# Side-chain changes in a minibinder against Listeria 3-dehydroquinate dehydratase

The target was 3-dehydroquinate dehydratase from Listeria monocytogenes serotype 4b: MNKVVVKNVTFGEGAPKICVPMVGKTVAALKEEAEMLQTIDLDVVEWRVDFFEDVKDLAKVEAALDEIRTILPETPILFTFRSAKEGGELAVSDEFYFELNETLAGTGKIDLVDVELFNEEADVLRLIETAHKNNVKVVMSNHDFDKTPAKEEIVSRLTRMEALGADLPKIAVMPKSAGDVLTLLDATNTVSEKANQPIITMSMAGTGVISRLAGEVFGSAMTFGAAKKASAPGQIDVNELRHVLDLLHKQF

The starting design was this 89-residue minibinder: MTPLEQYQAAFAQWRAKLGYATGKGSLTKEELVAIFKYFKAMAKTFRENKDPAIDALDEQFRAETEAYAAEYGGNKALRELFESILGQM

The two are predicted to dock like this:
């Protein structure tokens, strides 16, 4: 299995890496979030830029990135515009989605960019090319907030993401039962045994919580924690998450 | 540098920053960030390396943090710092 190295973080080796999202609507809120994260033991910060009120103004997005990078100079930044069709905060045209991501990847000031699988293949390939030319890794993602697809479909999507050039294929699915969580974990193990790239998988909500903890066993390379008290099922406090991952890692 | 040398260097910097802060009885934001930077470097090195020498240093780091928490428990800012570090260990 290939390892993916971003700054001082190695995906695909050891315990799953902990990512914490920032969702600030303003530069001031983003700076406050980034400052809070300076005293938290995390591996990656995800900027959910779809929450940013000025996201359609690329100059303001770049300026906000400069502010975040000043506060977090050594932390890997995952730049994520989550489309409305996959649960994001703002609907935009496909053209703007790719313009935004290509512009920010082109700056070389982010470390990873999120690219959603369900887009025109030519556009996806062009964004990947831009990212890789600028030493930016690609997290290729797919989200199902309604259900857990069959194992074979989950495997197919993750395999397709790698084939398109993703550095880190990612899928998140919604369980309606413990059986759905088993389906996600089974798919994760199946792909991790055959893939060349580290993968990122999760079963959402409180029912899916074990999938956010057990990635070292089943082959998920990254998981997500919350820096503030979790208010929704399936959200885990970052310090508790680190503790559980370390507890499990000690057994290897 | 070896992982052991990395741990030793971060621990030395942590001690230096903390000694200065405790000596003056207060923390600036820059000092707080630096102390956490070195703590995170030690934690990462410990987590990623199975080495009895690093294990021994990490036990010493925990003991020193606990001793600081006991000694400076009357100073709110310093107590909160030590409790935060211990809660993340």
């Amino acid at each position: 299995m290939n390892k993916v190295v971003v700054k001082n973080v190695t995906f695909g080796e050891g315990a799953p890496k902990i990512c914490v999202p920032m969702v600030g609507k303003t530069v001031a809120a983003l700076k406050e979030e980034a400052e809070m994260l300076q005293t938290i033991d995390l591996d990656v910060v995800e900027w959910r830029v779809d929450f940013f009120e000025d996201v359609k103004d690329l100059a303001k997005v770049e300026a906000a990135l400069d502010e975040i990078r000043t506060i977090l100079p050594e932390t890997p930044i995952l730049f994520t515009f989550r489309s409305a069709k996959e649960g994001g905060e703002l609907a935009v045209s496909d053209e703007f989605y790719f313009e935004l991501n290509e512009t920010l990847a082109g700056t070389g000031k982010i470390d990873l960019v999120d690219v959603e699988l369900f887009n025109e293949e030519a556009d996806v390939l062009r964004l990947i090319e831009t990212a890789h030319k600028n030493n930016v890794k690609v997290v290729m993602s797919n989200h199902d907030f309604d259900k857990t697809p069959a194992k074979e479909e989950i495997v197919s999507r993750l395999t397709r993401m790698e084939a398109l050039g993703a550095d880190l294929p990612k899928i998140a699915v919604m369980p309606k039962s413990a059986g759905d969580v088993l389906t996600l974990l089974d798919a994760t193990n199946t792909v991790s045994e055959k893939a060349n790239q580290p993968i990122i998988t999760m079963s959402m909500a409180g029912t899916g919580v074990i999938s956010r903890l057990a990635g070292e066993v089943f082959g998920s390379a990254m998981t997500f924690g919350a820096a503030k008290k979790a208010s929704a099922p399936g959200q885990i406090d970052v310090n508790e998450l680190r503790h559980v991952l370390d507890l499990l890692h000690k057994q290897f | 540098m070896t992982p052991l040398e990395q741990y030793q260097a971060a621990f030395a910097q942590w001690r230096a920053k903390l000694g200065y802060a405790t000596g003056k009885g207060s923390l600036t934001k820059e000092e707080l960030v630096a102390i956490f930077k070195y703590f995170k470097a030690m934690a990462k090195t410990f987590r990623e390396n199975k080495d009895p020498a690093i294990d021994a240093l990490d036990e010493q780091f925990r003991a020193e943090t606990e001793a600081y928490a006991a000694e400076y428990g009357g100073n709110k800012a310093l107590r909160e710092l030590f409790e935060s570090i211990l809660g993340q260990m």

The site combined two stretches of the target. One ran from helical E35, Q38 and T39 into a loop at I40 and D41. The other, near the C terminus, included helical N239, R242, H243, D246 and H249 and ended at F252. Target loop residues N8 and E74 completed the surface, which the binder faced mainly with helix 2 and the end of helix 4.

Every structure and binding effect here was computed, and none was measured. Each variant was made from, and compared with, the best design so far, called the template.

## 1. K29N

K29N, in binder helix 2, was predicted to bind worse. The lysine had formed a salt bridge with target E35, whereas the asparagine could not be placed reliably. A short, neutral amide probably lacked both the reach and the charge to pair with that glutamate, and K29 stayed.

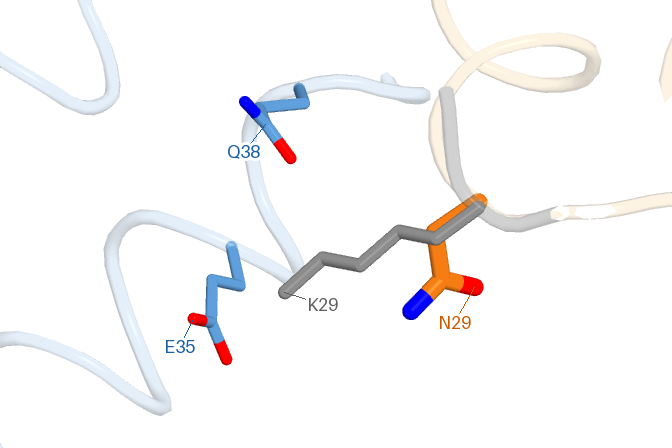
K29N near target E35 and Q38, with the old side chain in gray, the new one in orange and target residues in blue. Dashes in these pictures mark polar contacts in a single prediction; the discussion ignores those that don't recur across predictions.

## 2. Q88N

Q88N, in helix 4, was predicted to be harmless but brought no gain, so the template was unchanged. Glutamine had hydrogen-bonded to the backbone of target T39 and D41 and rested against N239. Asparagine, one methylene shorter, only grazed D41 and N239. The contacts did not explain why losing those bonds was tolerated.

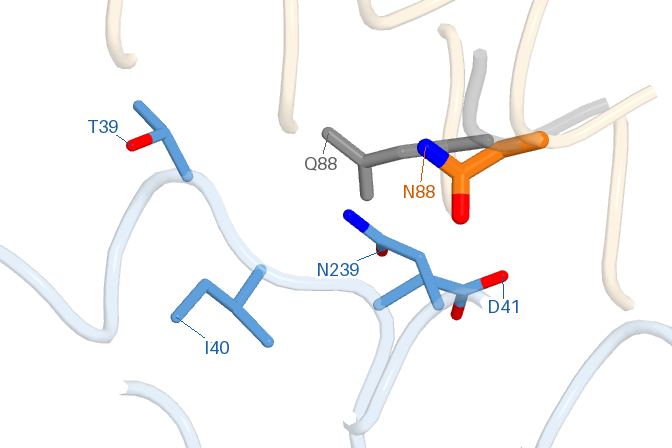
Q88N with target T39, I40, D41 and N239.

## 3. L18V

The calculation favored L18V, in helix 1, and this variant became the template. Neither leucine nor valine kept a lasting contact with the target. Elsewhere, binder K40 gained packing against target I40 and a hydrogen bond to its backbone. The smaller side chain may have changed how the binder's helices settled together, making the benefit indirect.

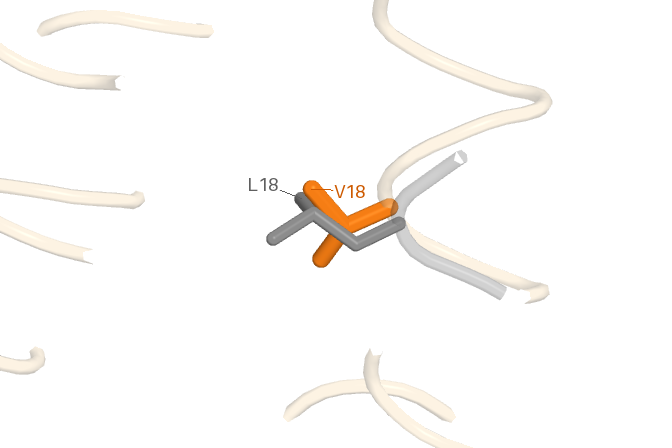
L18V, with no target residue close enough to be drawn.

## 4. F39W

F39W, in helix 2, was predicted to destabilize the complex and was dropped. Phenylalanine had made no consistent target contact, while the larger tryptophan reached target D41. Binder K37 also gained a salt bridge with target E74, but binder K40 lost its packing on target I40. The indole may have crowded this loop, costing more than the added contacts returned.

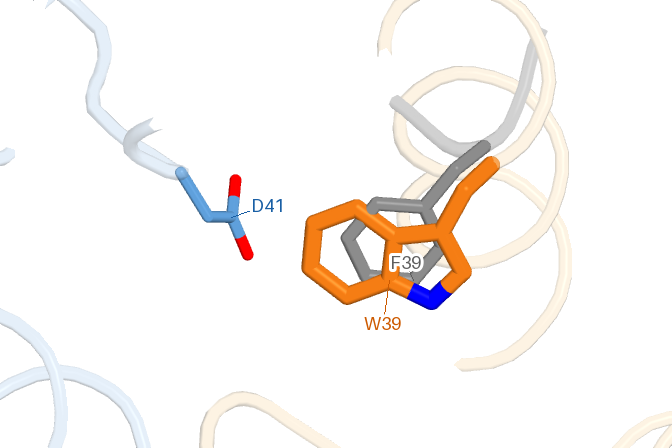
F39W beside target D41.

## 5. K44Y

With K44Y in helix 2, the design was predicted to bind much worse. Lysine had lain against target N8 and donated a hydrogen bond to its backbone, but the tyrosine's position was uncertain. A slender, flexible amine probably suited this loop better than a rigid ring. The template kept K44.

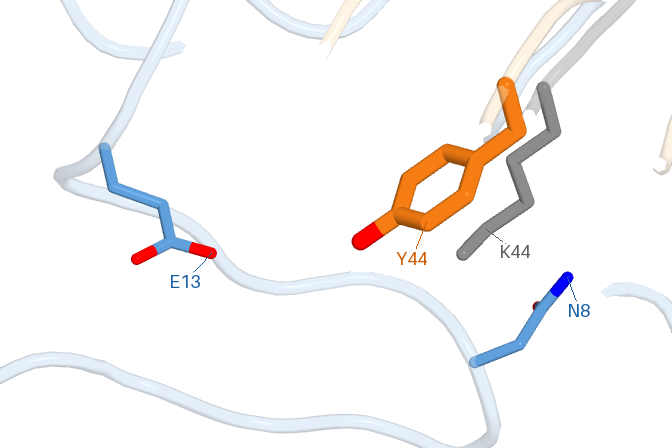
K44Y with target N8 and E13.

## 6. F36H

F36H, in helix 2, was predicted to be helpful and joined L18V in the template. Both rings packed against target T39, and binder K40 lost its two contacts with target I40, so the contacts offered no clear reason for the gain. Plausibly, a smaller, more polar ring was a better match for threonine, which carries a hydroxyl as well as a methyl group.

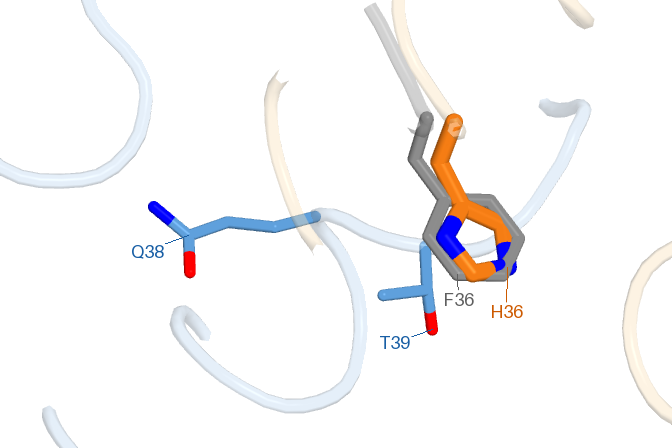
F36H beside target Q38 and T39.

## 7. K50L

The calculation strongly disfavored K50L, in a binder loop, and it was not kept. Lysine had hydrogen-bonded to the backbone of F252, the target's last residue, while leucine made no persistent contact. A hydrocarbon side chain cannot donate that bond, so the mutation probably released a polar anchor at this edge of the site.

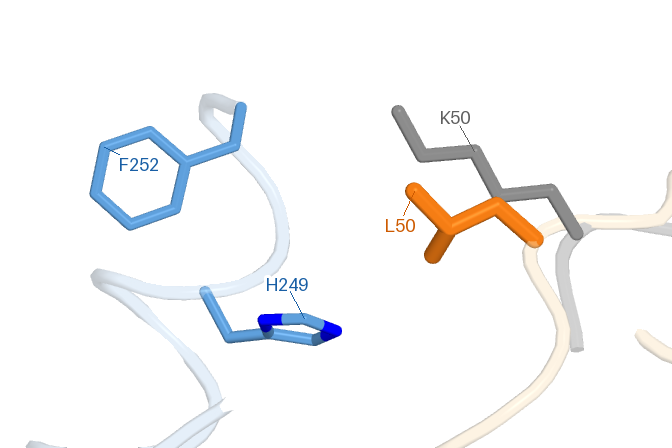
K50L with target H249 and F252.

## 8. L78F

L78F, in helix 4, was predicted to bind about as well as the template, which stayed as it was. Neither side chain engaged the target steadily. Binder K40 regained its hydrogen bond to the backbone of target I40, suggesting that this bond alone was a poor guide to the outcome.

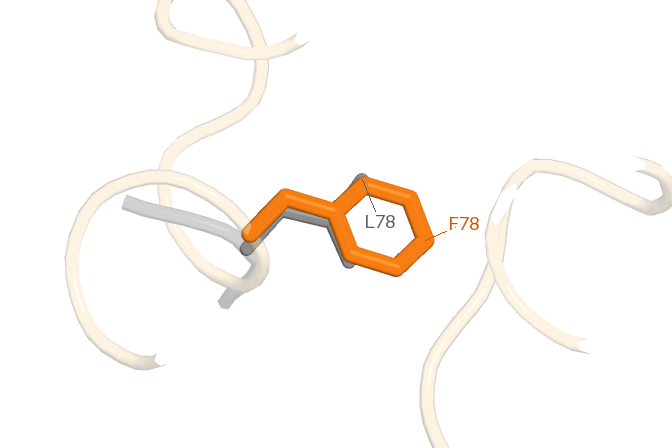
L78F, with no target residue near enough to show.

## 9. K40T

K40T, in helix 2, was predicted to be harmful. Lysine had hydrogen-bonded to the backbone of target Q38 and packed against D41. Threonine lost the bond and only brushed D41, probably because it was too short to span the gap. Removing a positive charge beside an aspartate may have added to the cost, and K40 was retained.

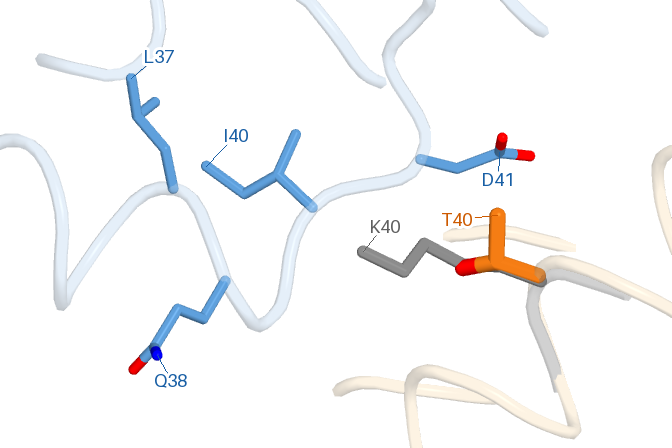
K40T with target L37, Q38, I40 and D41.

## 10. H36Y

H36Y was predicted to destabilize the complex greatly, so histidine stayed. Tyrosine still rested on target T39, but binder L32 and V33 lost their packing on target T39 and Q38, respectively. New contacts from binder K40 to target I40 and from binder R47 to target D246 did not compensate. Since phenylalanine had allowed the neighboring packing, the extra hydroxyl may have pushed this part of helix 2 out of position.

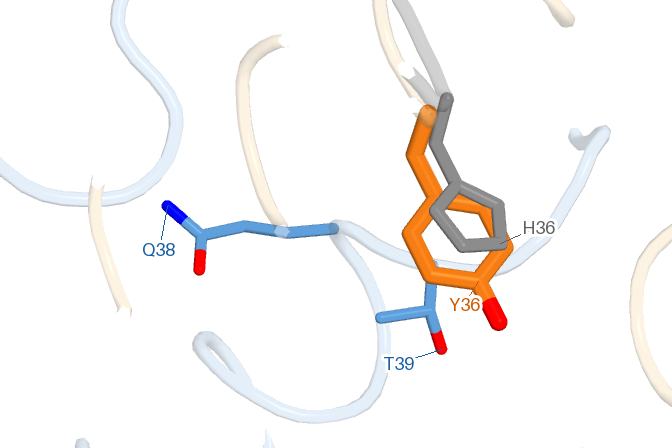
H36Y beside target Q38 and T39.

## 11. Q88I

The Q88I variant was predicted to bind far worse and was set aside. Isoleucine lost glutamine's hydrogen bonds to the backbone of target T39 and D41 and only skimmed N239, although binder K40 regained its bond to target I40. Asparagine had lost the same bonds without penalty on an earlier template, so the trouble may have been a branched, nonpolar side chain in a polar spot.

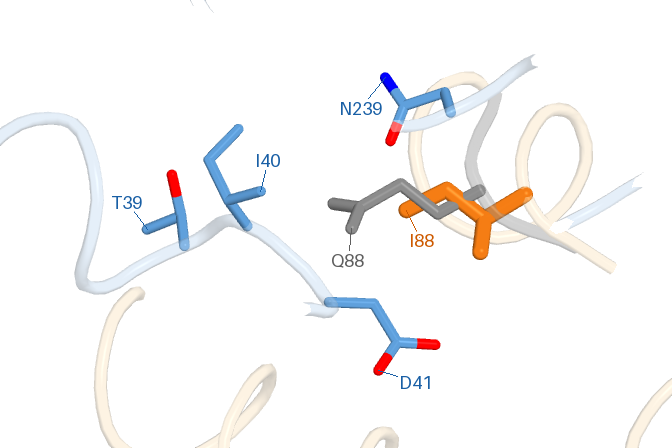
Q88I with target T39, I40, D41 and N239.

## 12. M89H

M89H, at the binder's C terminus, was strongly disfavored by the calculation. Methionine had touched target H243 only lightly, histidine held no regular contact, and the bond from binder K40 to target I40 reappeared. These small changes did not account for so large a penalty. The template kept M89.

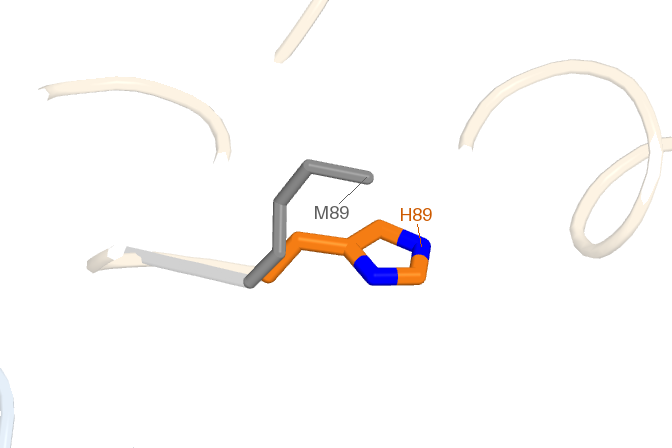
M89H, with no target residue within drawing distance.

## 13. H36N

H36N was predicted to be very harmful and was not carried forward. Asparagine still packed against target T39, but the binder lost L32's packing on T39, K40's packing on D41 and R47's salt bridge with D246. In exchange, binder V33 and K40 gained hydrogen bonds to target Q38 and I40, respectively, and R47 merely packed against D246. Without a ring at position 36, helix 2 may have sat differently along its length.

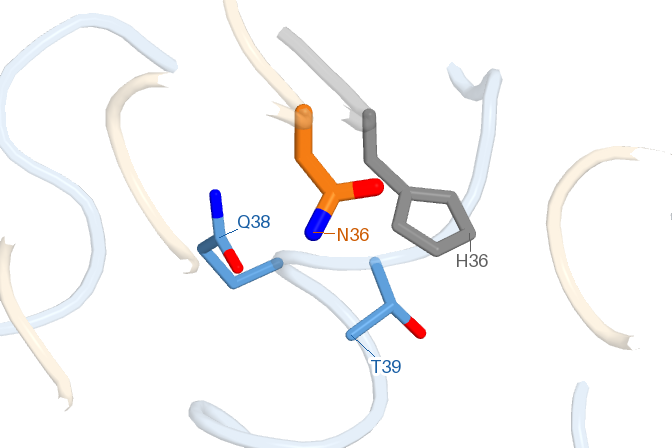
H36N beside target Q38 and T39.

## 14. K29R

K29R was predicted to be harmless, with no advantage that would change the template. Lysine had packed against target E35 and formed a salt bridge with it. Arginine instead hydrogen-bonded to the E35 backbone and to target Q38. Taken with K29N, this suggested that a long, positively charged side chain mattered more than one particular pairing.

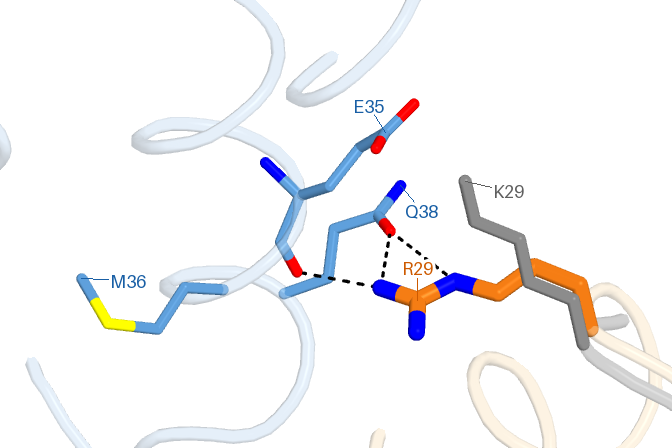
K29R with target E35, M36 and Q38.

## 15. Y20E

Y20E, in helix 1, was predicted to stabilize the complex and entered the template. Neither residue made sustained contact with the target. Binder K40 regained its bond to the backbone of target I40, but disfavored variants had shown that bond too. Glutamate might have acted through the binder's own helix stability or charge balance, though the contacts left the cause open.

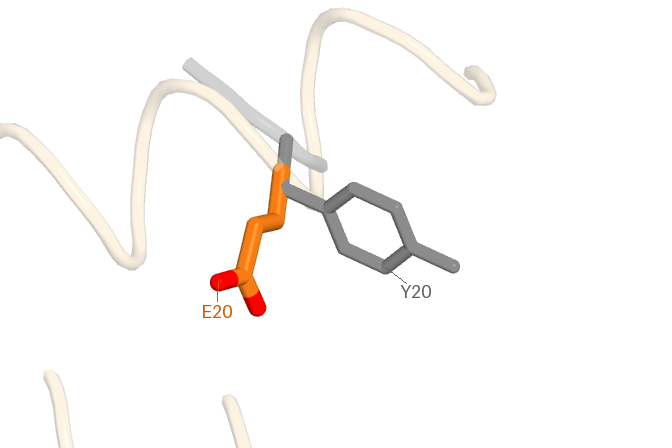
Y20E, with no target residue close enough to appear.

## 16. H36Q

H36Q was predicted to bind much worse, and the template kept H36. Histidine had packed against target T39, whereas glutamine could not be modelled in a dependable position. Polarity alone was apparently not enough, and a flexible amide probably could not stand in for a compact, flat ring.

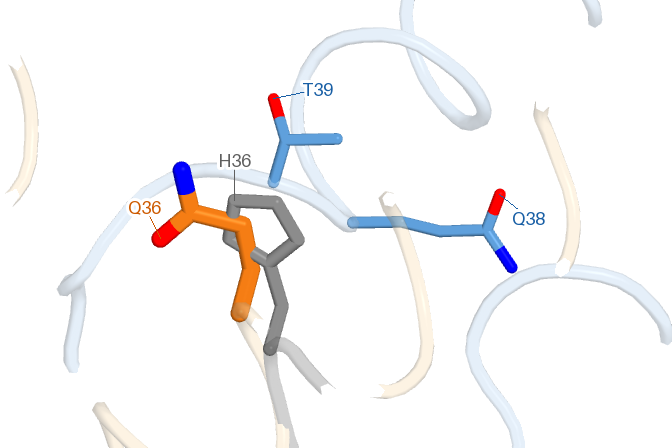
H36Q beside target Q38 and T39.

## The resulting design

The best design carried L18V, Y20E and F36H and was predicted to bind far better than the start, with a confidently modelled interface. Its sequence was: MTPLEQYQAAFAQWRAKVGEATGKGSLTKEELVAIHKYFKAMAKTFRENKDPAIDALDEQFRAETEAYAAEYGGNKALRELFESILGQM

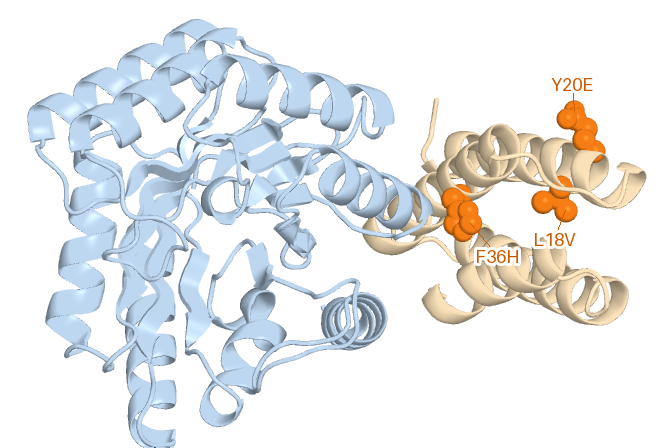
The whole final complex, with the target in pale blue, the binder in pale orange and the side chains changed by L18V, Y20E and F36H as orange spheres.

## What this target wanted from a binder

The predictions favored a helix 2 lined with long, positively charged side chains. In the final model, binder K29 paired with target E35, K37 with E74, and R47 with D41 and D246, although positions 37 and 47 were never varied. Arginine served about as well as lysine at position 29. Other binder lysines reached the target's backbone: K40 at Q38 and I40, K44 at N8, and loop residue K50 at F252.

Against target Q38 and T39, binder L32, V33 and H36 supplied the packing. The calculation preferred a small polar ring at position 36, ranking histidine above phenylalanine and far above tyrosine, asparagine and glutamine. At the binder's C terminus, it favored an amide over isoleucine at 88 and methionine over histidine at 89. Away from the interface, V18 and E20 were each predicted to help, presumably indirectly.

By these predictions, the changes to avoid were replacing the lysines at 29, 40, 44 or 50 with short, nonpolar or aromatic residues, making position 88 hydrophobic, and adding bulk at 36 or 39.